# Mutations in a minibinder against a Corynebacterium Asp23/Gls24 protein

A phenylalanine on a β-strand, with an aspartate a few residues away on either side, marked the site studied on the target, an Asp23/Gls24 family envelope stress response protein from Corynebacterium. Every binding effect described here, like every structure, was computed rather than measured.

Target sequence: MSTQITRPASSRPDRTVADRLAARLRGIPGVAGLHPGRFGEVALLYPRHRVVGLRHTPEVLEVHLVVDLSAARPLAEVAAEVRGVVTQELADAPPHLDIVFADATGGTP

Starting minibinder, 87 residues: PPGVYYYGGPGERLFFGPTKELMRAQLEDPADRARHRELMRKLLAIRERMFETFNSPEASLEEKLRLLAAWREARDEALEFVRERQQ

This is the structural model for those sequences.
């Protein structure tokens, strides 16, 4: 047996962590909200609860966002803050972070 | 790889809609693959303009909204094409 230490697989965050993560992501300047996917398929699922805009596998955390164009922020700055929030909230985050700017809006009238 | 931008940190991949599913659709018929490439070329060209414009402090909100509308039309055309061929 010469098996090397393998990286522990990332597991889905518990509901409290997922709710806090989503709330913080929604608060990032330039984010209008989290995007549910075209058919509502982008969510973390829990008994009687879902956290919209997040999808998780052992290899990837996906964050789907609606951009607020009225904030006039470079998307790279928004992405950097998303990474910061994910890093703070998920101790065992997957090795890859996919940030999907799925749609945009002009902001509140 | 086409449709993936790497301008985040290590291990970070940025997608600027359409979804990564659209970018990675697999179509069997050669004619369908050719049409998909044409639709993707159009969509990616609009995406490049959106990337430049959405990151520009000089671009007006009105200009950004016009590009968003154009992108949505191209996105919806590509998604309709792919969805009907993957059923």
């Amino acid at each position: 047996m010469s098996t090397q230490i393998t990286r522990p697989a990332s597991s889905r965050p518990d509901r409290t962590v997922a709710d806090r993560l989503a709330a913080r992501l929604r608060g990032i300047p330039g984010v209008a909200g989290l995007h549910p996917g075209r058919f509502g398929e982008v969510a973390l699922l829990y008994p009687r609860h879902r956290v919209v805009g997040l999808r998780h596998t052992p290899e990837v955390l996906e964050v789907h966002l609606v951009v607020d164009l009225s904030a006039a922020r470079p998307l790279a700055e928004v992405a950097a803050e998303v990474r910061g929030v994910v890093t703070q909230e998920l101790a065992d985050a997957p090795p890859h972070l996919d940030i999907v700017f799925a749609d945009a809006t002009g902001g509140t009238p | 790889p086409p449709g993936v931008y790497y301008y985040g940190g290590p291990g970070e991949r940025l997608f600027f809609g359409p979804t990564k599913e659209l970018m990675r659709a697999q179509l069997e018929d050669p004619a369908d693959r050719a049409r998909h490439r044409e639709l993707m070329r159009k969509l990616l060209a609009i995406r490049e303009r959106m990337f430049e414009t959405f990151n520009s402090p000089e671009a007006s909100l009105e200009e950004k909204l016009r590009l968003l509308a154009a992108w949505r039309e191209a996105r919806d055309e590509a998604l309709e094409f792919v969805r009907e061929r993957q059923q």

At the start, binder G11, R13 and F15 formed backbone hydrogen bonds with target L97, I99 and F101, pairing strand with strand. From the binder's helices, F54, L61 and K64 gathered around target L69, while binder R72 formed a salt bridge with target D103. In each trial, a script mutated the working design, meaning the best binder so far, and the variant was compared with it.

## Trial 1: Y7→F and E73→K

Y7→F with E73→K ranked higher, and both mutations entered the working design. The loop tyrosine had made no lasting target contact, whereas the phenylalanine rested against target A76. Position 73, in helix 3, had no stable partner before or after. Removing the hydroxyl may have suited the ring to a nonpolar surface, but neither mutation was tested alone.

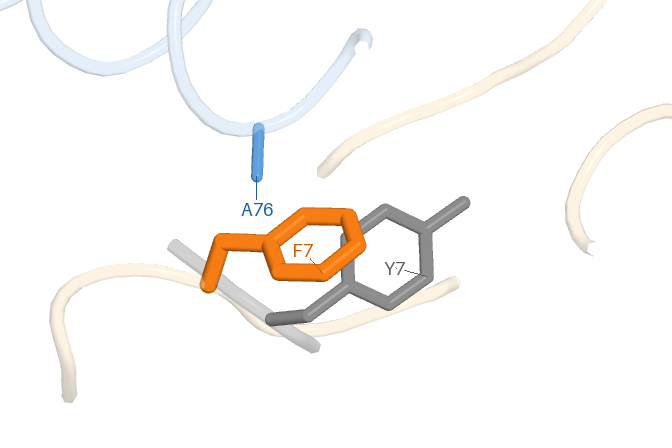
Y7→F beside target A76, with the old side chain gray, the new one orange and the target's residues blue. These views use one predicted model apiece and draw its polar contacts as dashes; some don't hold up in repeat predictions, and the text doesn't count them.

## Trial 2: E12→R and K64→G

E12→R and K64→G were predicted to impair binding severely and were discarded. On the binder's strand, E12 had touched target I99 and formed a salt bridge with target R83, while K64 in helix 3 had lain against target L69. The variant could not be placed reliably. Repulsion between arginines and a helix weakened by glycine were both plausible causes.

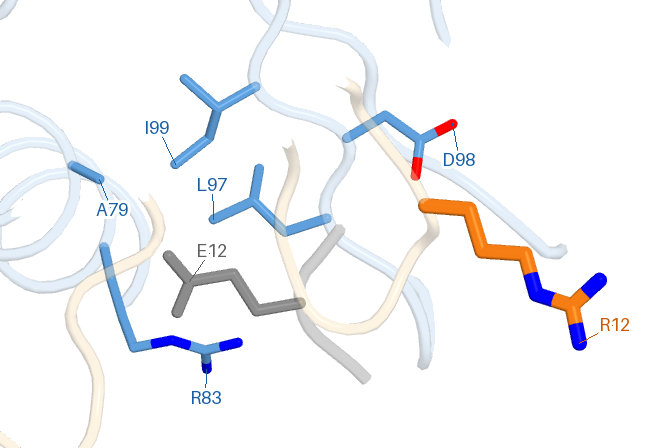
E12→R laid onto the earlier pose, near target R83, L97 and I99.

## Trial 3: K20→G and F54→R

The variant with K20→G and F54→R came out far behind in the prediction and was dropped. K20 in helix 1 had formed salt bridges with target E62 and D98, and F54 in helix 2 had covered target L69 and L75. No dependable arrangement emerged. The loss may have reflected missing charge pairs, an arginine facing leucines, or both.

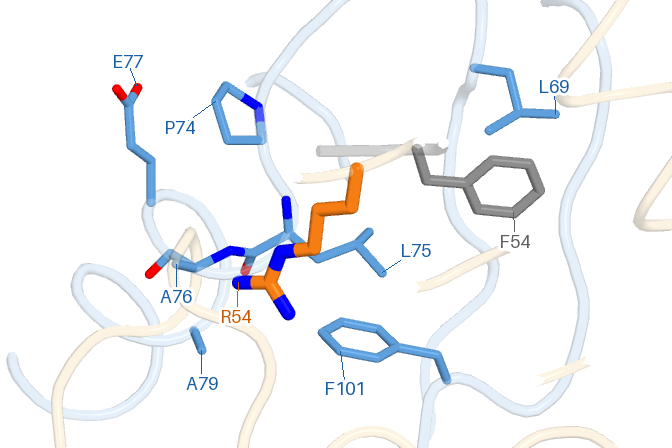
F54→R superimposed on the earlier pose, with target L69, L75 and F101.

## Trial 4: W71→R and R72→Y

W71→R plus R72→Y, neighbors in helix 3, ranked much lower and were not kept. W71 had only grazed target A102 and D103, but R72 had paired with the charge of D103 and hydrogen-bonded to the backbone of target A104. Tyrosine could not supply that charge, although the variant's placement was too uncertain to show what happened.

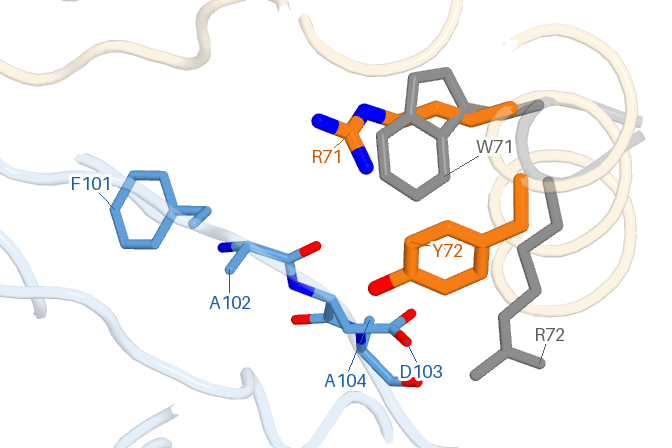
W71→R and R72→Y laid onto the earlier pose, beside target F101 through A104.

## Trial 5: F16→L and R75→K

With F16→L and R75→K, the binder was predicted to bind worse, so the working design stood. Strand position 16 lost its contact with target F101, and position 75 in helix 3 lost its salt bridge to target D103. The binder shifted and gave up its backbone bonds to target L97. The shorter replacements may have kept the right chemistry without the necessary reach.

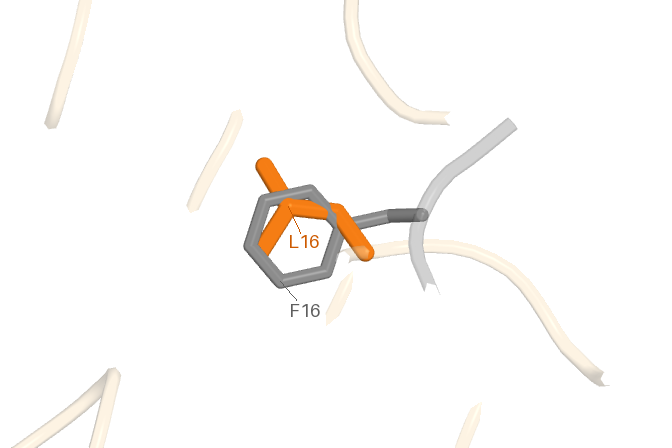
F16→L, with the old binder laid onto the new pose and no target residue close enough to draw.

## Trial 6: L68→I and L79→F

L68→I and L79→F, both in helix 3, ranked lower and were set aside. The new side chains still met target A104 and R38, respectively. Target R38 gained a salt bridge with binder D76 and exchanged one like-charged neighbor, binder R83, for another, binder R75. Binder G17 lost its backbone bond to target F101, so altered helix packing may have frayed the strand pairing.

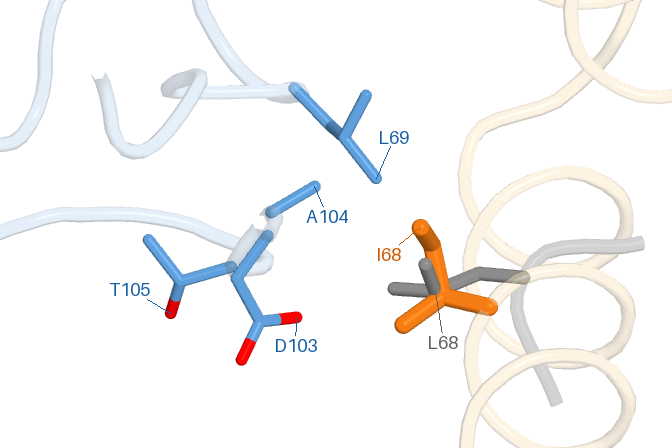
L68→I among target L69, D103, A104 and T105.

## Trial 7: R47→D and A70→E

R47→D and A70→E were predicted to improve binding greatly and were carried forward. Neither position, in helices 2 and 3 respectively, held a lasting target contact before or after. Elsewhere, binder F7 reached target L75, and binder F54 gained a backbone bond to L75 and contact with target F101. Binder F15 left target V100, and binder K20 left target E62. The added negative charge may have adjusted the helices, but the contacts gave no direct explanation.

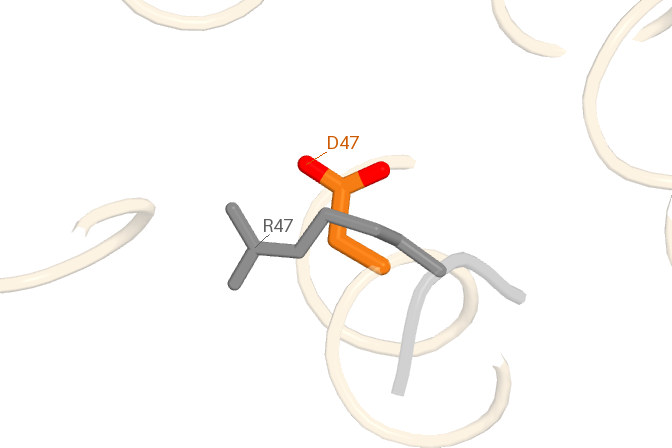
R47→D, with no target residue near enough to draw.

## Trial 8: F54→T and K64→E

F54→T combined with K64→E was expected to give a much weaker binder and was rejected. F54 had nestled among target L69, L75 and F101, and K64 had also leaned on L69. The variant found no trustworthy placement. Threonine was probably too small to replace the ring, though the charge reversal could also have contributed.

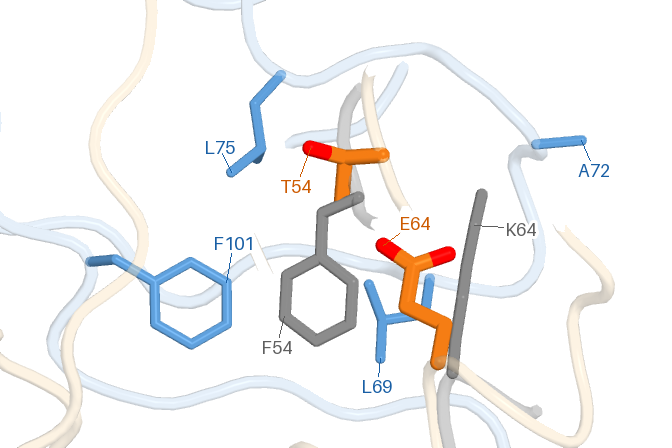
F54→T and K64→E overlaid on the earlier pose, with target L69, L75 and F101.

## Trial 9: F7→I and W71→Y

F7→I and W71→Y ranked far lower, leaving the working design unchanged. F7 had touched target L75, A76 and A79, whereas isoleucine met A76 and F101. W71 had by now settled against target F101 and D103, and tyrosine held neither. Binder F54 and L68 also lost F101, suggesting that the larger rings had helped organize the packing around it.

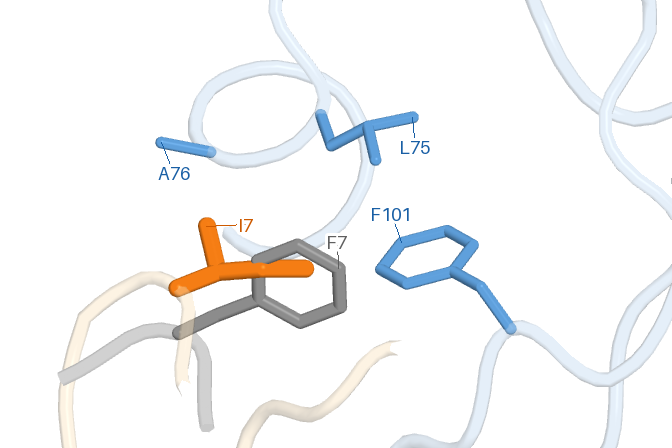
F7→I near target L75, A76 and F101, with the old binder laid onto the new pose.

## Trial 10: R13→V and K20→H

The pair R13→V and K20→H came out far behind in the prediction and was not retained. Both original residues had formed salt bridges with target D98, and R13 had also contacted target H96 and joined the strand pairing. Valine merely brushed target I99, and histidine hardly reached target E62. The binder moved, pulling its F7 off the target helix. Positive charge near D98 may have helped hold the strands in register.

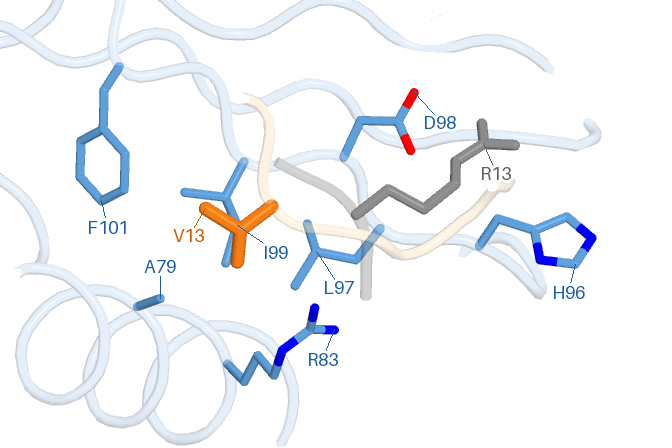
R13→V with target H96, L97, D98 and I99.

## Trial 11: F15→V and K64→L

A binder carrying F15→V and K64→L was predicted to bind far worse and was discarded. F15 had lain over target D98 while its backbone bonded to target I99 and F101, and K64 had touched target L69. The new complex was too uncertain to interpret. Valine generally suits strands and leucine suits nonpolar neighbors, so simple chemistry did not explain the loss.

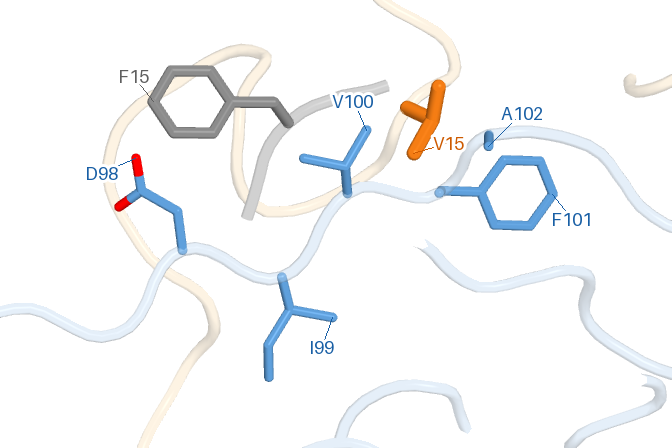
F15→V laid onto the earlier pose, along target D98 through A102.

## Trial 12: P10→G and R83→F

P10→G with R83→F ranked about level with the working design, which was kept. Loop position 10 traded a glancing contact with target H96 for one with target R83. In helix 3, the new phenylalanine met target F39, where the binder's arginine had lacked a stable partner. Gains in strand packing may have been offset by losses, including the backbone bond between binder G11 and target L97.

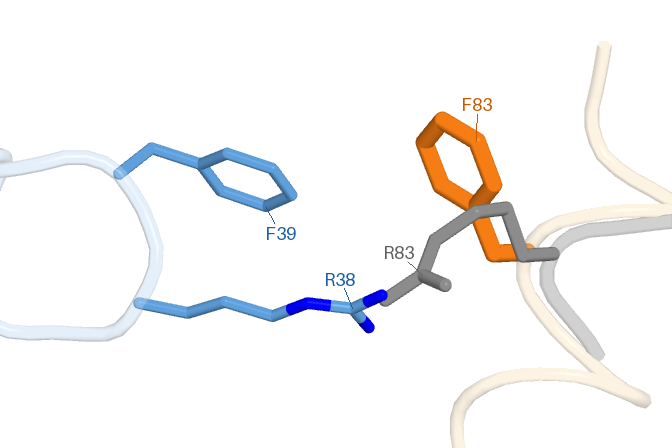
Binder R83→F beside target R38 and F39.

## Trial 13: E12→Q

E12→Q, made alone, came out ahead in the prediction and joined the working design. Glutamine stayed against target R83, replacing the salt bridge with a hydrogen bond, and let go of target I99. Binder F7 moved from target L75 and A76 to I99, while binder L14 moved from I99 to L75. The charge pair was thus dispensable, perhaps because a neutral amide sat more easily beside this nonpolar cluster.

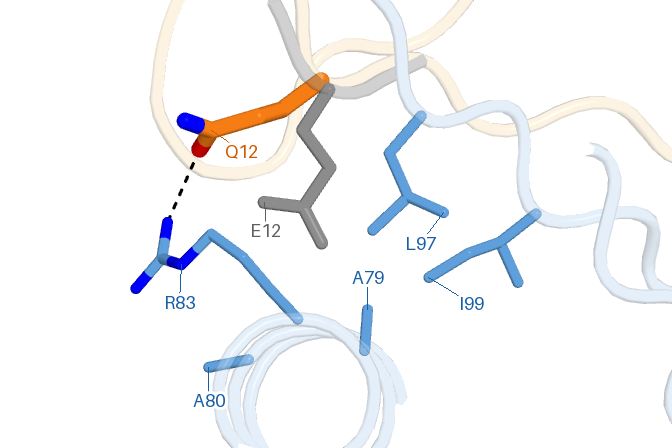
E12→Q with target R83, L97 and I99.

## Trial 14: F15→Y

F15→Y left predicted binding essentially unchanged and was not adopted. Tyrosine preserved the contact with target D98 and the backbone bonds to target I99 and F101. The added hydroxyl appeared to be tolerated without finding a useful partner.

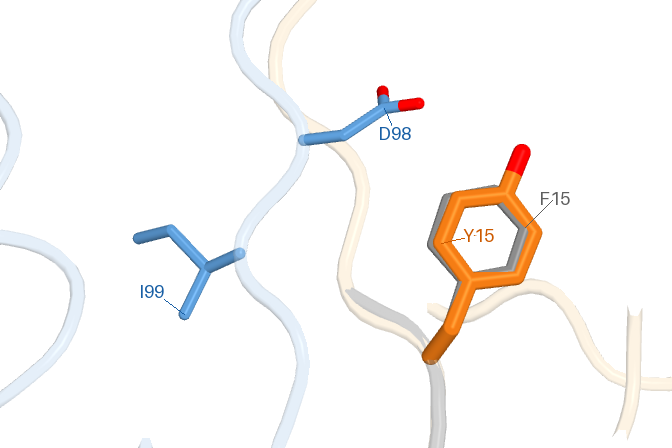
F15→Y beside target D98 and I99.

## Trial 15: F7→D and F15→Y

Together, F7→D and F15→Y ranked lower and were dropped. F7 had contacted target A79, L97 and I99, but aspartate found no lasting partner, and binder Q12 lost its hydrogen bond to target R83. Y15 kept the strand contacts and added target V100. Because F15→Y alone had been neutral, the likely cause was the aspartate, a poor match for a nonpolar patch.

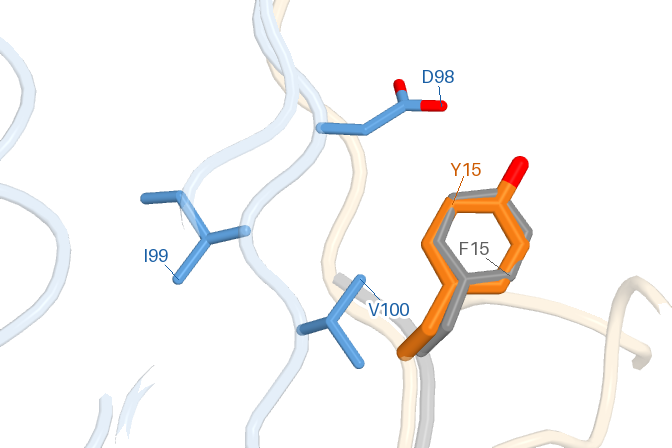
F15→Y with target D98, I99 and V100.

## Trial 16: F7→V and L14→K

F7→V and L14→K were expected to make a far weaker binder, and neither was kept. Valine touched target F101 instead of the ring's former partners, and strand position 14 lost target L75. The binder shifted, breaking hydrogen bonds to target L97 and R83. A smaller side chain and a new charge may both have disrupted the nonpolar cluster.

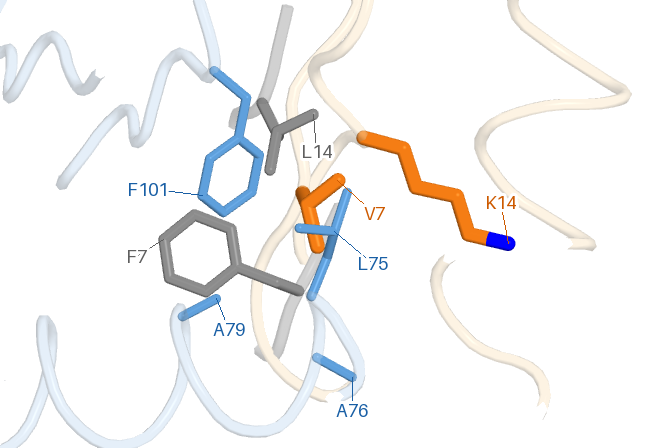
F7→V and L14→K near target L75, A76, A79 and F101, with the old binder laid onto the new pose.

## The final design: Y7→F, E12→Q, R47→D, A70→E and E73→K

The best design overall came from trial 13. It ranked far higher than the start, and its interface was predicted with confidence.

Final sequence: PPGVYYFGGPGQRLFFGPTKELMRAQLEDPADRARHRELMRKLLAIDERMFETFNSPEASLEEKLRLLAEWRKARDEALEFVRERQQ

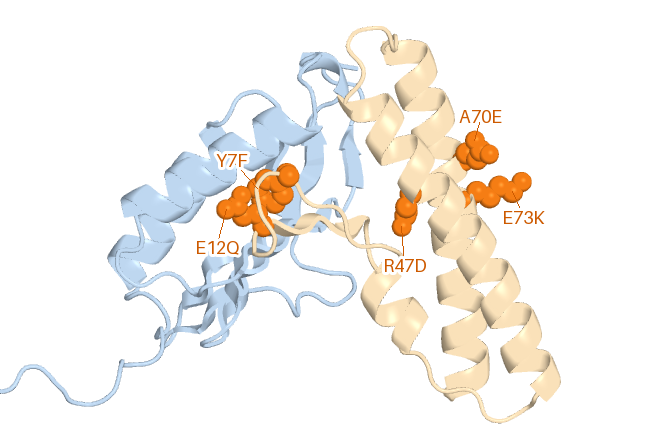
The whole final complex, with the target pale blue, the binder pale orange and side chains that differ from the start as orange spheres.

The predictions favored a binder whose backbone, at G11, R13, F15 and G17, paired with the target strand from L97 to F101. Around target L69, L75, I99 and F101, they favored large nonpolar side chains: binder F7, L14, F16, F54, L68 and W71. Binder position 15 accepted either phenylalanine or tyrosine. The preferred polar partners were binder R13 and K20 for target D98, binder R72 and R75 for target D103, and a neutral glutamine at binder position 12 for target R83. Acidic residues at binder positions 47 and 70 were favored as a pair, without lasting target contacts of their own.

The predictions argued against shrinking the interface's aromatic residues, putting charges into its nonpolar cluster, and removing basic residues facing the target's aspartates. Every variant replacing binder K64 also ranked far lower, though always alongside another mutation. Since most mutations came in pairs, these preferences were firmer for groups of positions than for single residues.